The target is a cupin type-2 domain-containing protein from Pseudomonadota.

Target sequence: MDNLELNTHDDFTWLQTRPGERCTILIPAAKTAGAYSVVEIVSTPGDSTPTHVHETADEHYVILEGTMRIKYGDKVFDAHAGDSLTLKRNVPHAWGNPGKTPLRMLATTTPGGAEEVLIELDAGRFPDAVALADRLQIRLVDEKPFLP

Starting antibody Fv, with each chain numbered sequentially: VH: DVQLQESGPSLVKPSQTLSLTCSVTGDSITDDKWSWIRKFPGNRLEYMGYVFGDDYTVYNPSLKSRISITRDTSKNQYYLDLNSVTTEDTATYYCANKEGEYWGQGTLVTVSA VL: DIVLTQSPATLSVTPGNSVSLSCRASQSVKFWVHWYQQKSHESPRLLIKAAAIRASGIPSRFSGSGSGTDFTLSINSVETEDFGMYFCQQILVEIPTFGGGTKLEIK

Predicted structure:
Amino acid sequence: MDNLELNTHDDFTWLQTRPGERCTILIPAAKTAGAYSVVEIVSTPGDSTPTHVHETADEHYVILEGTMRIKYGDKVFDAHAGDSLTLKRNVPHAWGNPGKTPLRMLATTTPGGAEEVLIELDAGRFPDAVALADRLQIRLVDEKPFLP
Amino acid sequence: DVQLQESGPSLVKPSQTLSLTCSVTGDSITDDKWSWIRKFPGNRLEYMGYVFGDDYTVYNPSLKSRISITRDTSKNQYYLDLNSVTTEDTATYYCANKEGEYWGQGTLVTVSA
Amino acid sequence: DIVLTQSPATLSVTPGNSVSLSCRASQSVKFWVHWYQQKSHESPRLLIKAAAIRASGIPSRFSGSGSGTDFTLSINSVETEDFGMYFCQQILVEIPTFGGGTKLEIK
């Protein structure tokens, strides 16, 4: 087991998981013994998630560029570059890009594993993505995008 | 229920600007992406572009120098301007949200001298 | 540009029979294809989202399948109200493109 790994920018594979979302897996769960994963996300103006809940994992976001609008439980608020937040398990949430420039952020998921759903979505294997999300206890609350 | 209705001239002369309005009722236009699509004689559909927010627009490259899509949230309307039209711009014009859930009835615009 | 080729251009069918309409993309669009129905003198009606998800209010006789470059709209036991034009649309990139359409007509 290596004590130090350097992953360079040029080695990253970018995935497209929605028309307005691209992401890359910076640190997969396999490299952390399942403890966490780290994904960089770029979201275009008007892109958003539906409302969903993670029953077994927390998501920790650091905003690098742009504006993230968040629905967390019943609250809606914006986060900006330099801000950080945790979307705790068992709290329904959604996020989107309400701005006119790209939203760029890091998402750390604890424990890891949800990043594998992104791989299935990028490959166009939708039934496999749904089955994996179900095994990871990621639940869709409302299929309507937060920012339609 | 969300409803969309196109309005504007049915006849436009070559070299003029085609201007259409889409009026939206039943929901606010603020948070969706609002599109213009046209259907040529012969059933070919062309996606023209959309607007999101006040300043974010995406246009079909084939129309880029001629097209403008804008909105006015106070009137709950959005607009198409297509400059320097020719007879090849004769088509039925539709407004629709980008996801394609809501469409207007369509308005035929003929470009002729 | 991503080109969508629909086949056949015209499909004649007796009501009660089943049909499949094809849409082929010039490059992979993953699963980001919508299907629309357009009857004479009407606006397009969204039938299928993202290759396989029926839109709200669409009868279960309509189904979609496919991924990558090859997509199919299936109509099980065609009804008389189903005749008209059918269009596929890719939505993977910022400017969607449409196929040329398949006309479904009574045999």

All structures and outcomes here are computed rather than measured, so they are a model's predictions of binding.

## Design 1: VH K33L

The replacement K33L, in the first VH binding loop, is predicted to be deleterious. In the parent sequence, Lys33 lies against target Gly46 and forms a hydrogen bond with its backbone. With leucine, the model cannot place the antibody confidently. Leucine is shorter and has no amino group, so the loss of a polar link to the target loop is a plausible cause.

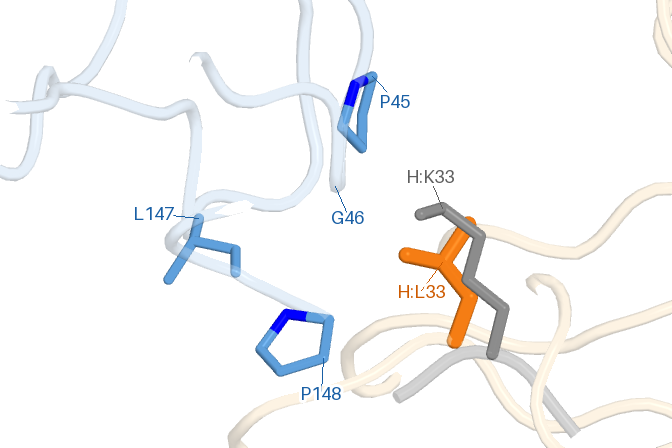
VH K33L beside target Pro45, Gly46, Leu147 and Pro148, with the old side chain in gray, the new one in orange and target residues in blue. Here and below, any dashes link polar atoms that lie close in one sampled model; the text goes by what most predictions agree on, which may be fewer bonds.

## Design 2: VL W32F

W32F, in the first VL loop, ranks worse than the parent sequence. Trp32 rests against target Arg18 and Pro19, while the phenylalanine variant has no reliable docked arrangement. Both side chains are aromatic, but tryptophan's double ring offers a broader face, which may be needed to cover the arginine and proline together.

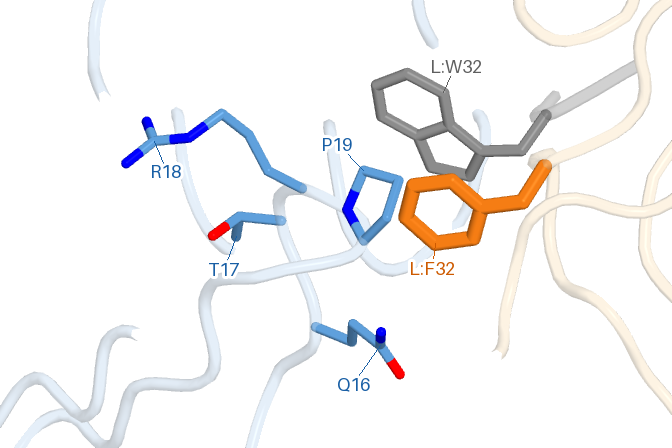
VL W32F with target Gln16, Thr17, Arg18 and Pro19.

## Design 3: VH F52L

With F52L in the second VH loop, the antibody is less likely to bind, by the model. Phe52 covers target Pro45 and Gly46, and leucine leaves the complex uncertain. Proline and glycine let a flat ring come close to the backbone, a fit that a branched side chain probably cannot reproduce.

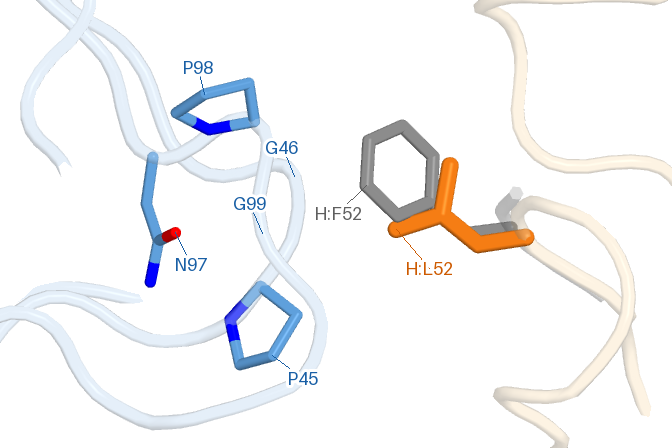
VH F52L with target Pro45, Gly46, Asn97, Pro98 and Gly99.

## Design 4: VH F52M

A second replacement at this position, F52M, is inferior by the score. The ring that meets target Pro45 and Gly46 gives way to a flexible chain, and again no dependable complex emerges. Methionine, like leucine, is hydrophobic, which suggests that shape matters here as well as nonpolar character.

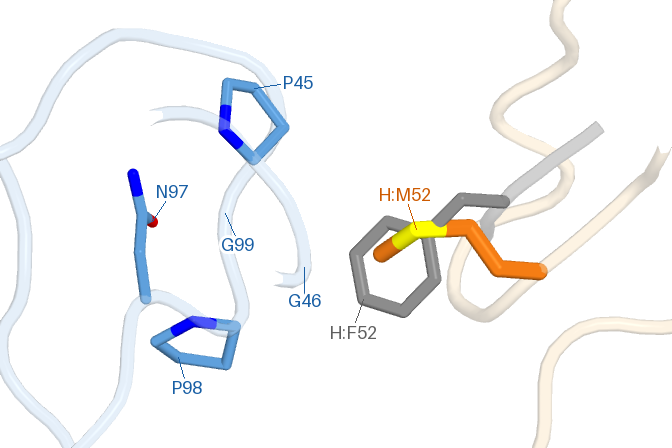
VH F52M with target Pro45, Gly46, Asn97, Pro98 and Gly99.

## Design 5: VL L92G

In the third VL loop, L92G is predicted to be deleterious. Leu92 leans on target Gln16 and reaches it through a backbone hydrogen bond. Glycine could in principle keep that bond, yet the model no longer settles on a binding geometry. Removing the side chain may both uncover Gln16 and loosen the loop.

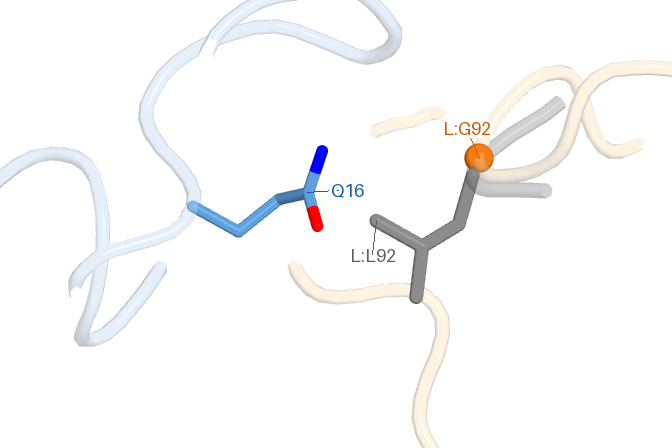
VL L92G next to target Gln16.

## Design 6: VH Y56S

Y56S, in the second VH loop, ranks worse. Tyr56 sits against target Pro45, and the serine variant cannot be positioned with confidence. Serine retains a hydroxyl but is probably too short to reach this surface. The starting antibody remains the parent sequence.

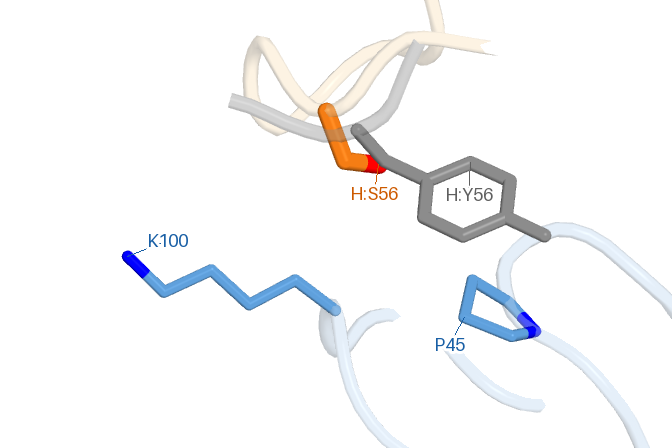
VH Y56S, with the variant laid onto the earlier design's pose, near target Pro45 and Lys100.

## Design 7: VL I53M

I53M, in the second VL loop, ranks far better and becomes the parent sequence. Ile53 lies against target Phe126, whereas Met53 in this structure only grazes Glu143. These contacts do not explain so large a gain. An unbranched, flexible side chain may be easier to accommodate here, but that is conjecture.

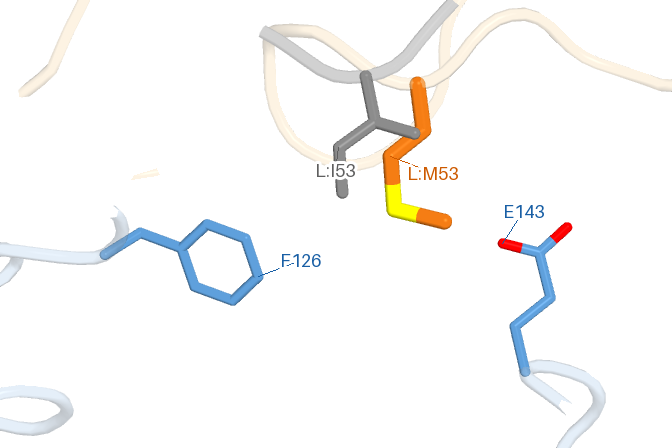
VL I53M with target Phe126 and Glu143.

## Design 8: VL V33L

The replacement V33L is inferior by the score and is dropped. Neither valine nor leucine makes a consistent contact with the target, so any effect is presumably indirect. The larger side chain might shift the loop that carries VL Phe31 and Trp32.

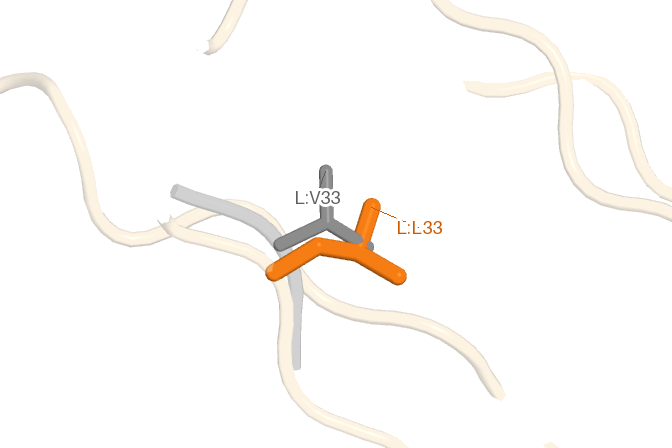
VL V33L, with no target residue close enough to be drawn.

## Design 9: VH Y56Q

Y56Q is predicted to be neutral, and the parent sequence keeps its tyrosine. Tyr56 now touches target Pro45 and Lys100. Gln56 gives up Pro45, stays against Lys100 and forms a hydrogen bond with the backbone of Gly99.

Elsewhere, VH Lys33 gains a hydrogen bond to the backbone of target Leu147 and a contact with Pro148. In exchange, VH Phe52 leaves target Pro98, VH Asp55 loses its salt bridge to target Lys100, and VL Leu92 loses its hydrogen bond to target Gln16. The changes appear to balance. Glutamine's greater reach may explain why it is tolerated where serine is not, although the two are tested in different parent sequences.

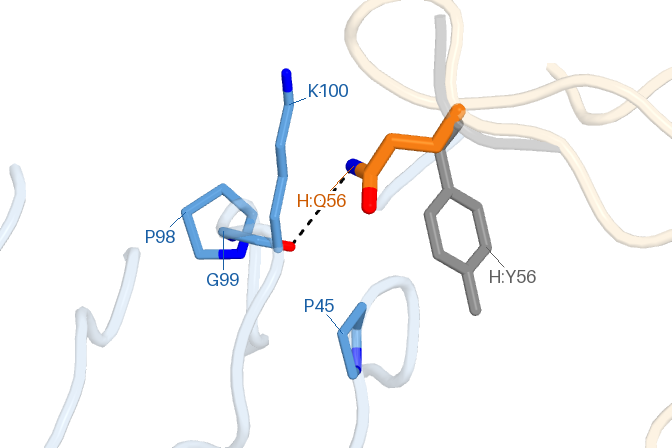
VH Y56Q, with the old binder laid onto the new pose, near target Pro45, Pro98, Gly99 and Lys100.

## Design 10: VH E101D

E101D, in the third VH loop, is predicted to be beneficial and is carried forward. Neither side chain has a steady partner on the target. However, VH Lys33 gains a hydrogen bond to the backbone of target Leu147, and VH Glu99 comes to rest against Pro148. Shortening the side chain while keeping its charge may help the antibody settle around the target's C-terminal tail.

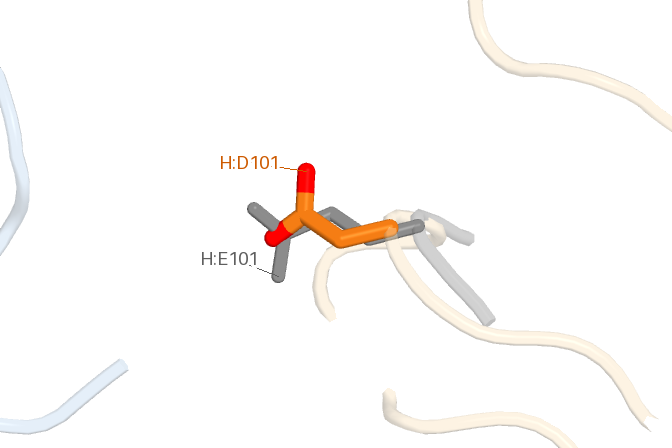
VH E101D, with no target residue near enough to be shown.

## Design 11: VH D32S

With D32S in the first VH loop, the antibody is far more likely to bind, by the model, and this becomes the parent sequence. Aspartate and serine both touch target Pro148, so the new contacts lie around them. VH Asp31 and Phe52 now meet target Leu147, and VH Lys33 lies against Gly46.

Pro148 ends the modelled chain, where a free carboxylate could repel aspartate. A smaller, uncharged side chain may therefore let the tail sit more snugly.

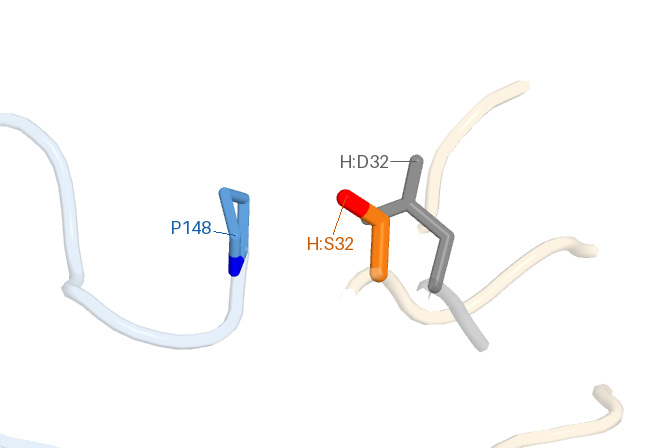
VH D32S beside target Pro148.

## Design 12: VH F52T

F52T ranks far worse and is not kept. By now, Phe52 spans target Pro45, Gly46, Pro98 and Leu147, bridging separate stretches of the chain. Threonine yields no trustworthy complex, probably because a small polar side chain cannot cover that surface. As with leucine and methionine, losing the aromatic ring appears costly.

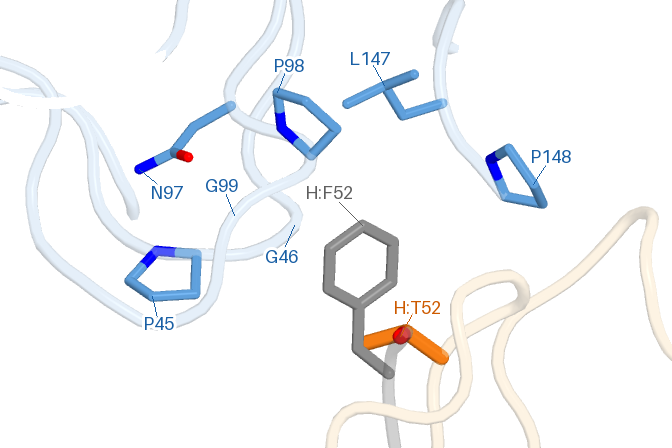
VH F52T among target Pro45, Gly46, Asn97, Pro98, Gly99, Leu147 and Pro148.

## Design 13: VH D31N

By the score, D31N is about level with the parent sequence, which stays unchanged. Asp31 forms a salt bridge with target Arg69 and touches Leu147. Asparagine keeps only the Leu147 contact, and VH Phe52 slips away from that leucine. The salt bridge thus seems to contribute little, as is common for charge pairs exposed to water.

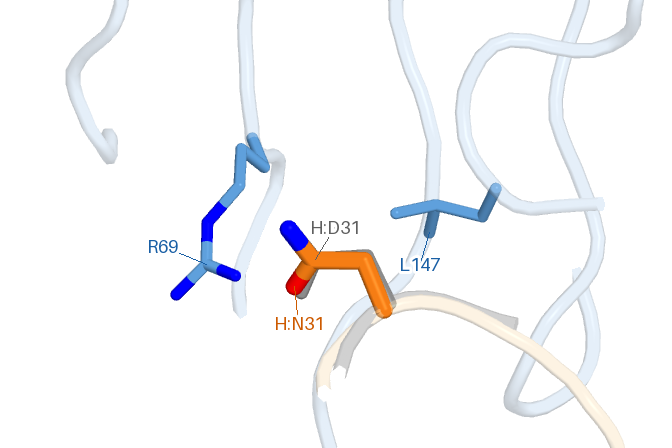
VH D31N with target Arg69 and Leu147.

## Design 14: VL I91V

I91V, in the third VL loop, is predicted to be neutral and is not adopted. Isoleucine and valine each just brush target Pro19, so trimming one carbon from this marginal contact seems to matter little.

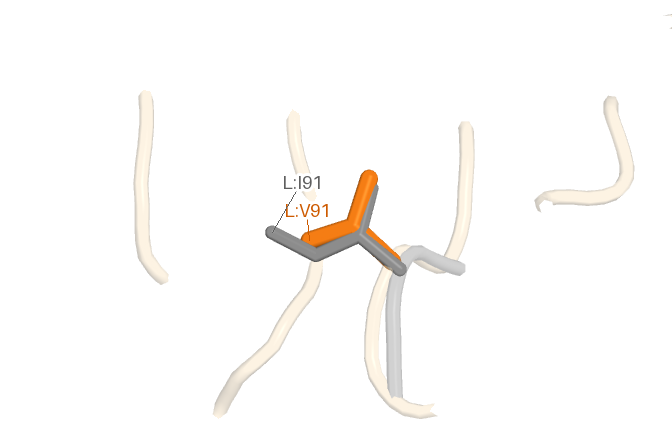
VL I91V, with no target residue within drawing range.

## What this target wants from a binder

The best design is Design 11, which combines VL I53M, VH E101D and VH D32S. It ranks far better than the starting antibody, and its interface is predicted with confidence.

Final sequence: VH: DVQLQESGPSLVKPSQTLSLTCSVTGDSITDSKWSWIRKFPGNRLEYMGYVFGDDYTVYNPSLKSRISITRDTSKNQYYLDLNSVTTEDTATYYCANKEGDYWGQGTLVTVSA VL: DIVLTQSPATLSVTPGNSVSLSCRASQSVKFWVHWYQQKSHESPRLLIKAAAMRASGIPSRFSGSGSGTDFTLSINSVETEDFGMYFCQQILVEIPTFGGGTKLEIK

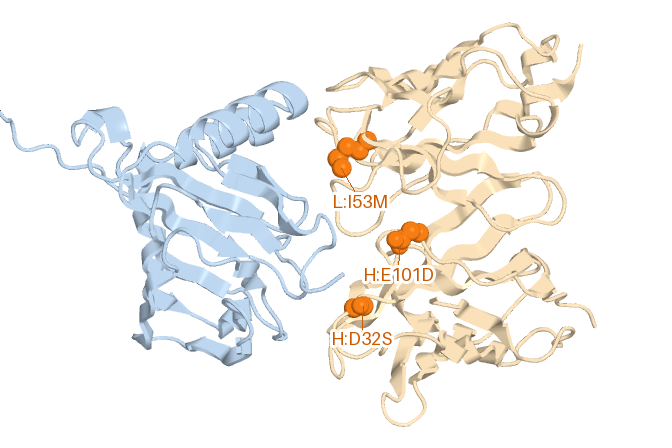
The whole final complex, with the target in pale blue, the binder in pale orange and the side chains that differ from the start as orange spheres.

On VH, the predictions favor an aromatic ring at position 52, covering target Pro45, Gly46, Pro98 and Leu147. They favor lysine at 33, whose hydrogen bonds reach the target backbone at Gly46, Leu147 and Pro148. Small, uncharged serine is preferred at 32, beside the target's tail, and aspartate at 101, where it seems to act indirectly. Position 56 accepts tyrosine or glutamine, both long enough to reach target Lys100.

On VL, they favor tryptophan at 32 against target Arg18 and Pro19, leucine at 92 against Gln16, and methionine at 53, which rests on Phe126 in the final model. VL Phe31 also covers target Leu121, Gly124 and Phe126. Salt bridges join VL Lys30 to target Asp122, VL Lys49 to Glu143 and VH Asp55 to Lys100, though none of these antibody residues is tested by replacement.

The predictions argue against removing the ring of VH Phe52, making VH Lys33 nonpolar, cutting VH Tyr56 down to serine, shrinking VL Trp32 or Leu92, and enlarging VL Val33. They leave room for conservative replacements at VH Asp31 and VL Ile91.